Biochemist: The target is thioredoxin from Flavobacteriaceae: MKKILFILLFTVFTSINGIAQGLTWHTNMDEAFDIAAKEEKPLMLFFTGSDWCGWCIKLQNEVFKTADFKKWAKDNVVLVELDYPKRTPQAQELKTQNYELQRMFNVRGYPTVFFANPQNMAEGKKNLNSLGSTGFVRGGAEKWLAVANNIIKK

The starting nanobody, numbered sequentially along its chain, is: QVQLQESGGGLVQPGGSLRLSCTASESFSKFRTFGWYRQISGKERELVARIIGPSMETDYSDSVKGRFTITRDNTKNTVYLQMNSLKRGDTAVYYCNAESTLKFWTLNIWGQGTQVTVSS

Folding the sequences together gives this model.
Amino acid sequence: MKKILFILLFTVFTSINGIAQGLTWHTNMDEAFDIAAKEEKPLMLFFTGSDWCGWCIKLQNEVFKTADFKKWAKDNVVLVELDYPKRTPQAQELKTQNYELQRMFNVRGYPTVFFANPQNMAEGKKNLNSLGSTGFVRGGAEKWLAVANNIIKK
Amino acid sequence: QVQLQESGGGLVQPGGSLRLSCTASESFSKFRTFGWYRQISGKERELVARIIGPSMETDYSDSVKGRFTITRDNTKNTVYLQMNSLKRGDTAVYYCNAESTLKFWTLNIWGQGTQVTVSS
Repeated sequence: MKKILFILLFTVFTSINGIAQGLTWHTNMDEAFDIAAKEEKPLMLFFTGSDWCGWCIKLQNEVFKTADFKKWAKDNVVLVELDYPKRTPQAQELKTQNYELQRMFNVRGYPTVFFANPQNMAEGKKNLNSLGSTGFVRGGAEKWLAVANNIIKK
Repeated sequence: QVQLQESGGGLVQPGGSLRLSCTASESFSKFRTFGWYRQISGKERELVARIIGPSMETDYSDSVKGRFTITRDNTKNTVYLQMNSLKRGDTAVYYCNAESTLKFWTLNIWGQGTQVTVSS
């Protein structure tokens, strides 16, 4: 009885852990960079307006919330959300980070999704090697992921 | 959203010349450094030439000094690589690069590459 209960509890625990492994959208660029460099994965930078950008919300609903995207993203990229809200309060440190990254990447429209390979450099410098960018792509997750895969292949 | 598009690659005889062009989709003003890199088959990508603005200072790899010239046309948002006296060892995919720096961050934008083949 104790061994059977322990086995069942262990099985349920592993199942719960599998379901609980959600997709992480980082908001801190330095943390995401370090993870991406360690895992040898590109960064996926999502420039968005969470409380005003209709096309951004459409991209999230048609692509980023799908099971196909979540499986692909876990295996292929480190996700970063770079939000530019118009009505929602944002901590000053986050607002400053996101403004600087918008300027650096010369983002002029939303949504913009940028892919870059991280590379640590001498003297604490951090290099972002751009692989390319995309925005909204008609045709749902399948079509969007086809574009994203072409960008991240070397 | 900044895109770099290379052109001017192709097949050329040893001793011949080619001019590569790289056009940016937006103004050059956000980028400090433009460069040409190449990847010889089976090797890592290497610097060929770069031009550092606003001083317009140039830097060349030893293998191309005296044969290649990088120039920049700000009115066309275009960087050129004039390649003279081409050798079989110059056969590679040539990539345009633009570099932007903000604090600790360096962003490198790359073109898709253009093939240069120096024949037989």

Structural biologist: All structures and binding effects here are computed, and none has been tested experimentally.

Biochemist: What does Trp105→Asp + Leu107→Met do in the nanobody's CDR3?

Structural biologist: It ranks far worse than the starting design, with no reliable pose. Trp105 normally lies against target Met29, Asp30, Phe33, Met104, Lys126 and Leu128, and Leu107 against target Met104, Phe105 and Leu128. Putting a small, charged residue on that largely hydrophobic surface is probably costly, though either change could contribute.

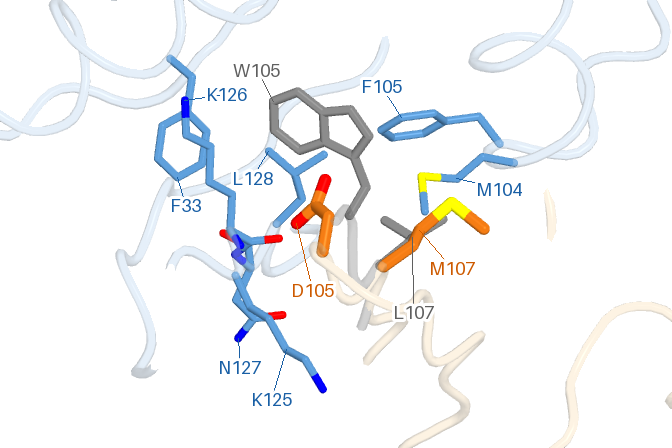
Trp105→Asp + Leu107→Met is overlaid on the starting pose near target Phe33, Met104 and Leu128, with old side chains gray, new ones orange and target residues blue. These views use one predicted model apiece and draw its polar contacts as dashes; some don't hold up in repeat predictions, and the text doesn't count them.

Biochemist: And Lys103→Glu + Leu107→Phe?

Structural biologist: This mutant is predicted to bind much more weakly, and its placement is uncertain. Binder Lys103 forms a salt bridge with target Glu100, which glutamate could turn into repulsion. Phenylalanine may also fit poorly in leucine's space.

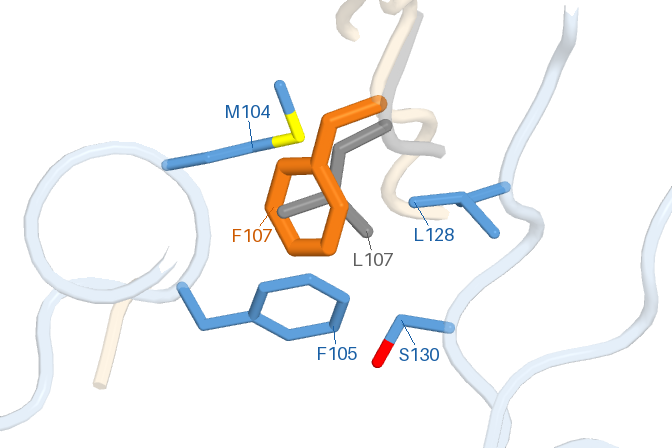
Leu107→Phe is shown with target Met104, Phe105, Leu128 and Ser130.

Biochemist: What about Leu102→Thr + Phe104→Thr, in the same loop?

Structural biologist: The pair ranks better and becomes the running best. Thr102 keeps leucine's contacts with target Glu100 and Met104 and adds a hydrogen bond to Glu100, which suits a hydroxyl group. Thr104 only grazes the target, losing phenylalanine's backbone hydrogen bond with target Lys126, and binder Lys103 loses its salt bridge. The new bond may help offset those losses, but neither change is isolated.

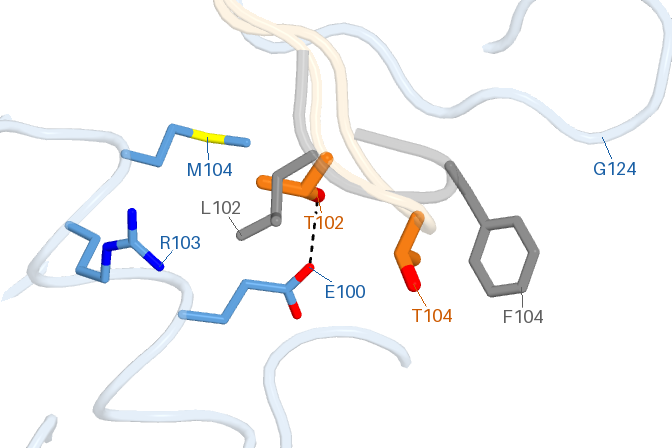
Leu102→Thr + Phe104→Thr is shown near target Glu100, Arg103 and Met104.

Biochemist: How does Thr106→Ala + Leu107→Tyr compare with that?

Structural biologist: It is predicted to impair binding. Ala106 retains the backbone hydrogen bonds to target Lys126 and Leu128 and gains contact with Lys125. Tyr107 touches leucine's partners and also hydrogen-bonds to target Ser130. The contacts alone don't account for the decline.

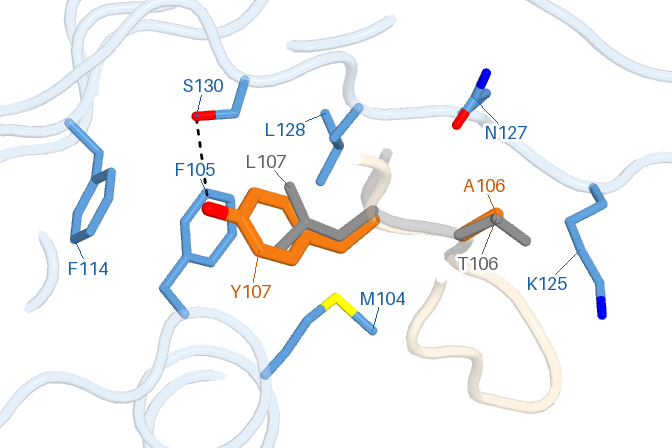
Thr106→Ala + Leu107→Tyr appears with target Met104, Phe105, Leu128 and Ser130.

Biochemist: Take Thr104→Tyr + Thr106→Gln.

Structural biologist: It ranks about the same, so the running best stands. Tyr104 restores the backbone bond with target Lys126, while Gln106 keeps threonine's backbone bonds and adds contact with target Lys125. These bonds to the target's strand use main-chain atoms, which may be why quite different side chains can serve.

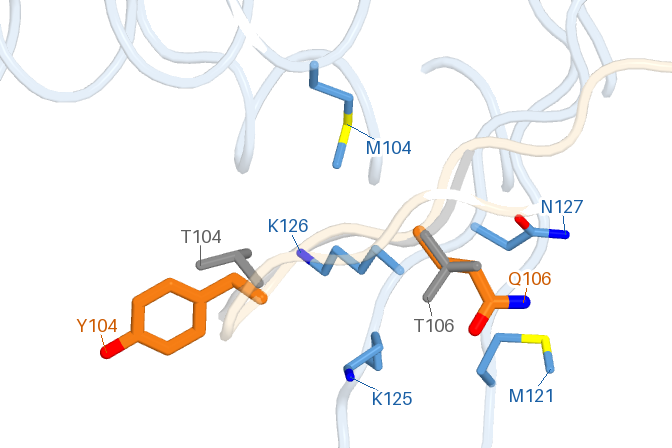
Thr104→Tyr + Thr106→Gln is drawn beside target Lys125, Lys126 and Asn127.

Biochemist: What happens with Thr104→Asp + Leu107→Asn?

Structural biologist: Predicted binding is far weaker, and no dependable pose emerges. Thr104 makes little contact to begin with, whereas Leu107 rests on three hydrophobic target residues. I suspect the polar asparagine, since those side chains offer its amide no good partners, but the aspartate could contribute.

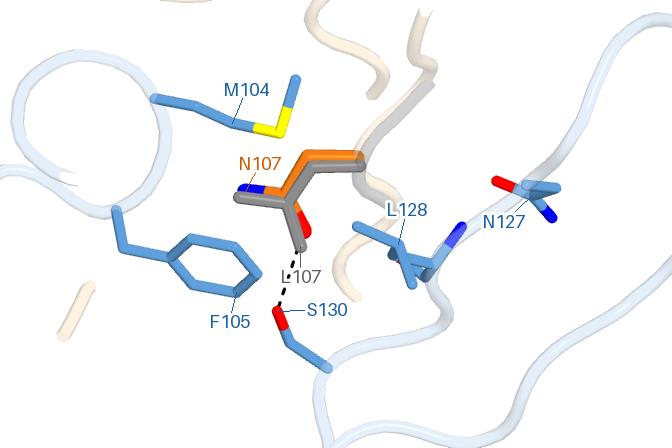
Leu107→Asn is shown with target Met104, Phe105 and Leu128.

Biochemist: And Leu107→Met by itself?

Structural biologist: It ranks worse. Methionine reaches the same target residues, Met104, Phe105 and Leu128, so no lost partner explains it. Its flexible, unbranched chain may fill the space less snugly.

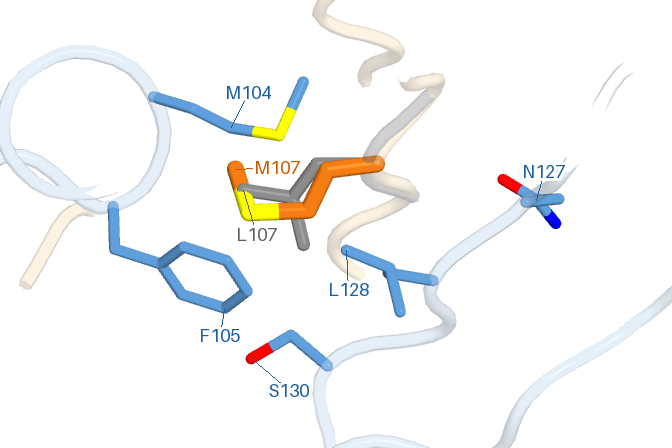
Leu107→Met is drawn against target Met104, Phe105 and Leu128.

Biochemist: How about the isomer, Leu107→Ile?

Structural biologist: That is predicted to impair binding severely, leaving no trustworthy pose. Isoleucine matches leucine in size and is similarly hydrophobic, but it branches closer to the backbone. The patch around target Phe105 therefore seems to select for shape as well as hydrophobicity.

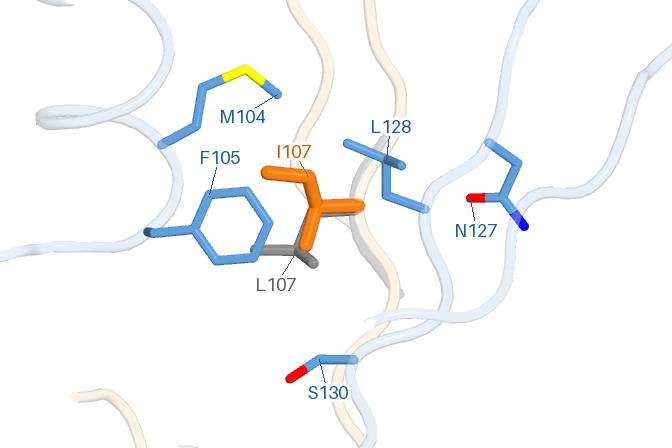
Leu107→Ile appears beside target Met104, Phe105 and Leu128.

Biochemist: What does Thr106→Ala do alone?

Structural biologist: This mutant is predicted to bind more tightly and is the new running best. Alanine gives up threonine's contact with target Asn127 but keeps the backbone bonds to Lys126 and Leu128, and binder Thr104 gains one with Lys126. A small side chain may let the loop settle against the strand. This also points to tyrosine as the liability in Thr106→Ala + Leu107→Tyr.

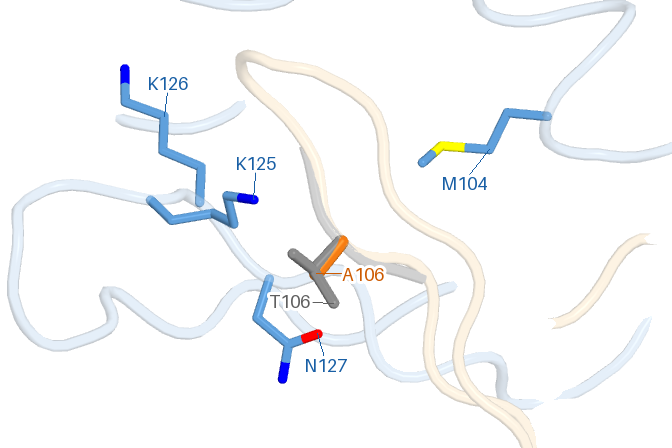
Thr106→Ala is shown alongside target Lys125, Lys126 and Asn127.

Biochemist: What comes of Ser100→Asn + Trp105→Phe in CDR3?

Structural biologist: It ranks better, and both changes carry forward. Where serine only brushes target Met104, Asn100 rests against it and hydrogen-bonds to its backbone. Phe105 keeps all of tryptophan's partners, so a smaller ring appears sufficient. In CDR1, Lys30 gains a backbone hydrogen bond to target Asn106, while Glu26 loses its bond to that residue. The credit can't be divided between the changes.

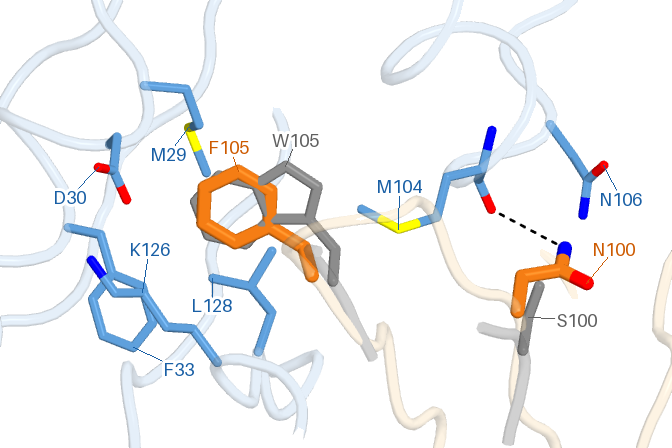
Ser100→Asn + Trp105→Phe is drawn with target Met29, Asp30, Phe33 and Met104.

Biochemist: From there, Asn100→Leu + Thr101→Arg?

Structural biologist: The ranking is far worse. Leu100 still touches target Met104, but its side chain cannot make asparagine's hydrogen bond. Arg101 loses threonine's contact with target Lys125, perhaps because both are positive, and hardly reaches Met104. Binder Thr102 and Lys30 also lose backbone bonds, to target Lys125 and Asn106 respectively, so the disturbance seems to spread.

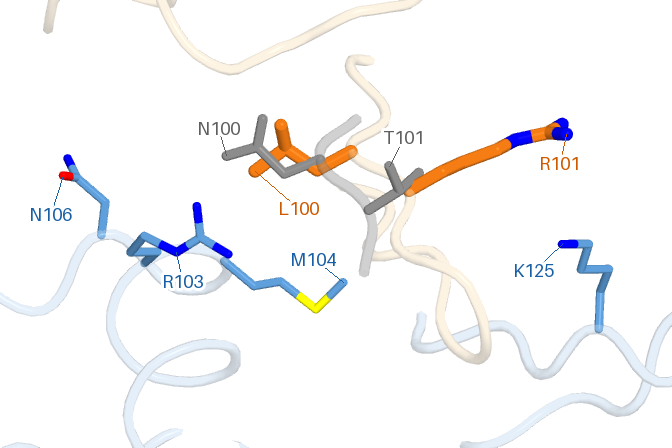
Asn100→Leu + Thr101→Arg is shown near target Arg103, Met104, Asn106 and Lys125.

Biochemist: What about Glu26→Trp + Ala106→Met, spanning CDR1 and CDR3?

Structural biologist: Weaker binding is predicted. Glu26 has no stable contact in the running best, while Trp26 lies against target Asn106 and Arg108. Met106 keeps the backbone bonds and adds contact with target Asn127. However, binder Lys30 loses its bond to target Asn106, and Thr101 leaves target Lys125. The added bulk may displace more useful contacts.

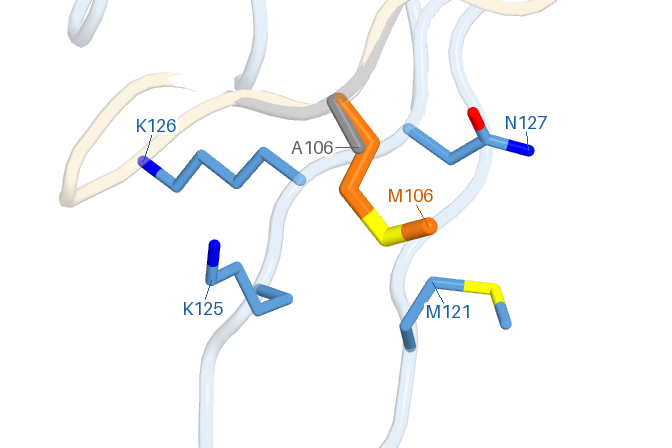
Ala106→Met appears with target Met121, Lys125, Lys126 and Asn127.

Biochemist: And the single change Thr104→Trp?

Structural biologist: It ranks far worse, although the backbone bond to target Lys126 survives. Binder Asn100 no longer rests on target Met104, Thr101 leaves Lys125, and Lys30 loses its bond to Asn106. Binder Gln1 and Glu26 gain hydrogen bonds elsewhere, suggesting a shifted fit. Since tyrosine is tolerated at 104 in an earlier pair, the trouble may be tryptophan's particular bulk.

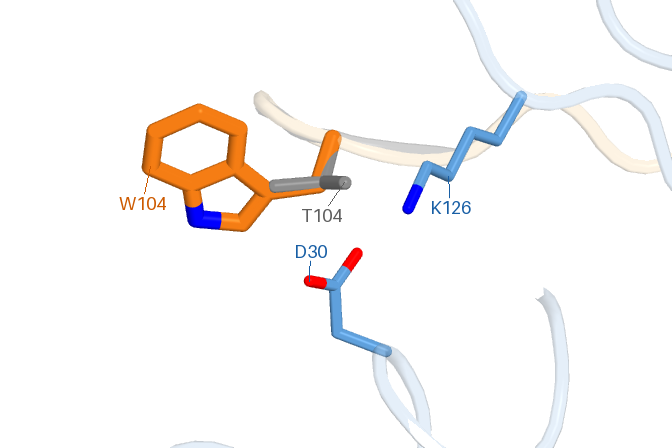
Thr104→Trp is drawn near target Asp30 and Lys126.

Biochemist: What does Asn108→Ala do, near the end of CDR3?

Structural biologist: The change is predicted to impair binding. The backbone bonds to target Leu128 and Ser130 remain, but asparagine's hydrogen bond to target Asn127 disappears. Binder Thr101, Thr102 and Lys103 also lose their hold on target Lys125. The amide may help keep the whole loop aligned.

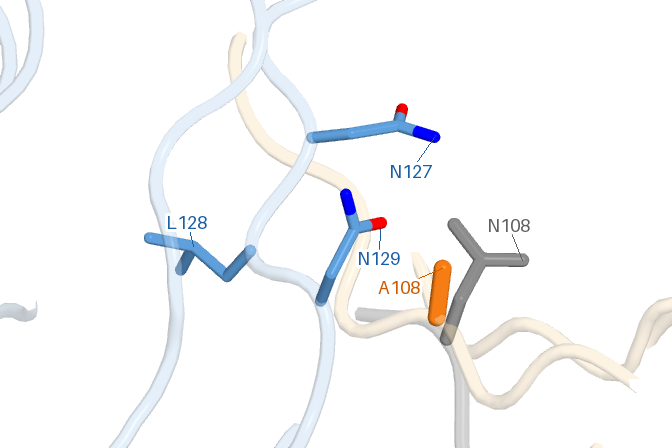
Asn108→Ala is shown with target Asn127, Leu128 and Asn129.

Biochemist: How does Phe31→Tyr + Phe34→Val fare in CDR1?

Structural biologist: It is predicted to bind more tightly and takes over as the running best. Phe31 only skims target Asn106, whereas tyrosine, with its added hydroxyl, hydrogen-bonds to that loop residue. Position 34 makes no lasting target contact before or after. The new bond is a plausible reason, though valine could act indirectly.

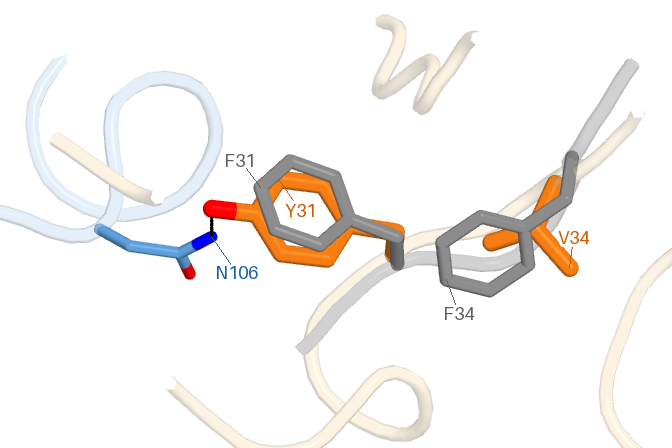
Phe31→Tyr + Phe34→Val is drawn with target Asn106.

Biochemist: Back in CDR3, Thr101→Val + Thr104→Asp?

Structural biologist: Predicted binding is essentially unchanged, and the running best stays. Val101 leaves target Lys125, Asp104 loses the backbone bond with target Lys126, and binder residues 102, 103 and 106 also lose contact with Lys125. The contacts don't explain why this costs so little. Tolerance of Asp104 here does strengthen the suspicion against Asn107 in the earlier pair.

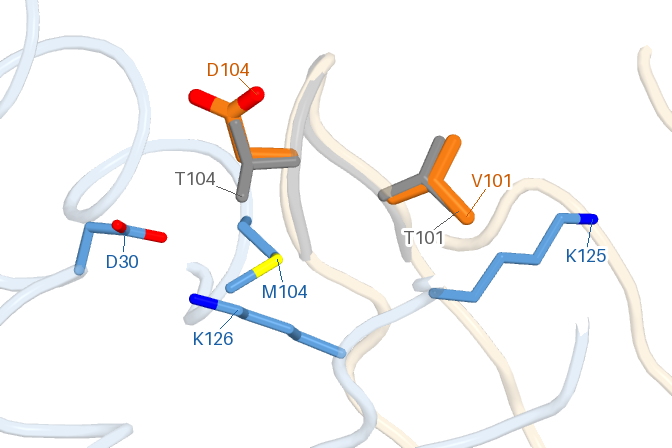
Thr101→Val + Thr104→Asp appears near target Asp30, Met104, Lys125 and Lys126.

Biochemist: And Ala106→Trp?

Structural biologist: This mutant ranks worse. Tryptophan preserves alanine's backbone bonds and adds contact with target Asn127, but binder Thr101, Thr102 and Lys103 all let go of target Lys125. The large ring may crowd the loop, consistent with alanine ranking above threonine here.

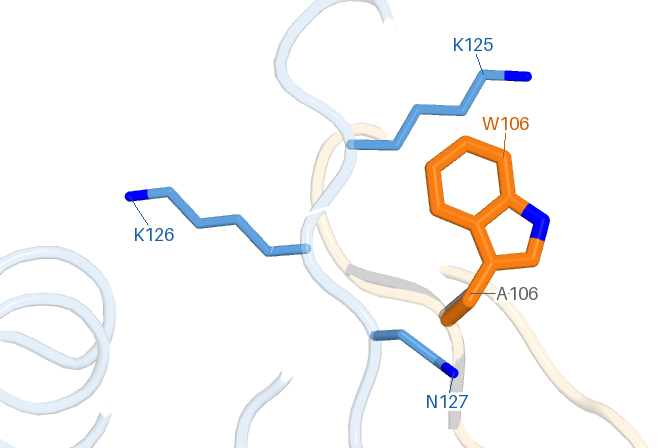
Ala106→Trp is shown beside target Lys125, Lys126 and Asn127.

Biochemist: What about Thr102→Ile + Phe105→Ser?

Structural biologist: It is predicted to bind far more weakly. Ser105 only grazes target Met104 and Lys126, leaving the ring's broad contact surface uncovered. Ile102 still touches target Glu100 and Met104 but loses its backbone bond to Lys125, as does binder Lys103. Removing the ring is the likelier cause, though it isn't isolated.

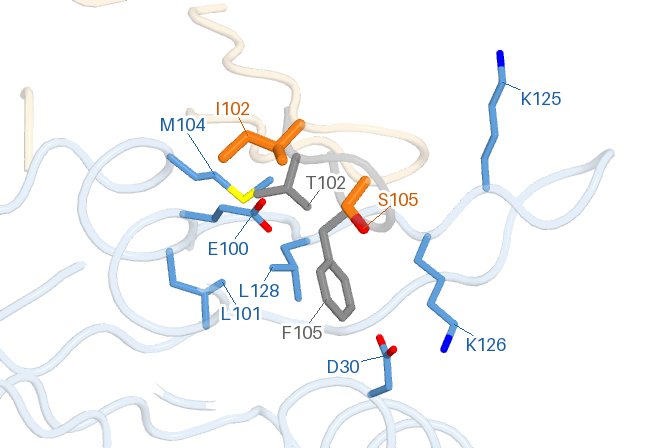
Thr102→Ile + Phe105→Ser is drawn with target Asp30, Glu100, Met104, Lys126 and Leu128.

Biochemist: Which design comes out best overall?

Structural biologist: The one carrying Phe31→Tyr + Phe34→Val + Ser100→Asn + Leu102→Thr + Phe104→Thr + Trp105→Phe + Thr106→Ala. It ranks far better than the start, and its interface is predicted with confidence.

Its sequence is: QVQLQESGGGLVQPGGSLRLSCTASESFSKYRTVGWYRQISGKERELVARIIGPSMETDYSDSVKGRFTITRDNTKNTVYLQMNSLKRGDTAVYYCNAENTTKTFALNIWGQGTQVTVSS

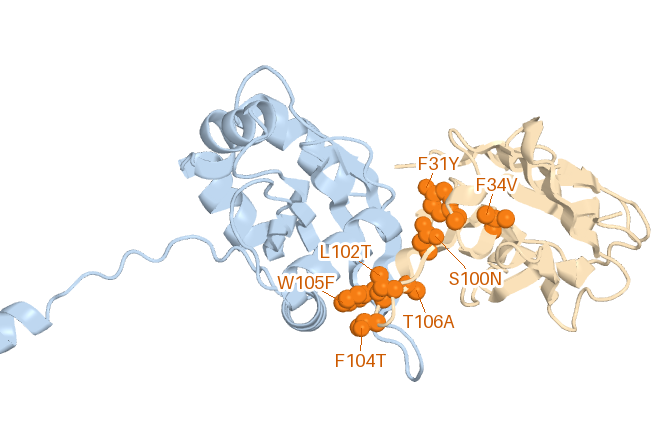
The whole final complex shows the target in pale blue and the binder in pale orange, with side chains that differ from the start as orange spheres.

Biochemist: So what does this target want from a binder?

Structural biologist: The predictions favor a CDR3 whose backbone, at 104, 106 and 108, pairs with target Lys126, Leu128 and Ser130, anchored by two hydrophobic side chains. Binder position 105 suits an aromatic ring against target Met29, Phe33, Met104 and Leu128. Position 107 suits leucine specifically, against target Met104, Phe105 and Leu128.

Around those anchors, they favor a small alanine at binder 106 and asparagine at 108 for its bond to target Asn127. Asn100, Thr102 and Tyr31 supply further hydrogen bonds in the best design, though each arrives alongside another change.

They argue against small polar residues at binder 105, replacing Leu107 even with a close relative, and tryptophan at 104 or 106. Extra contact at one position is a poor guide, because it often comes with losses elsewhere in the interface.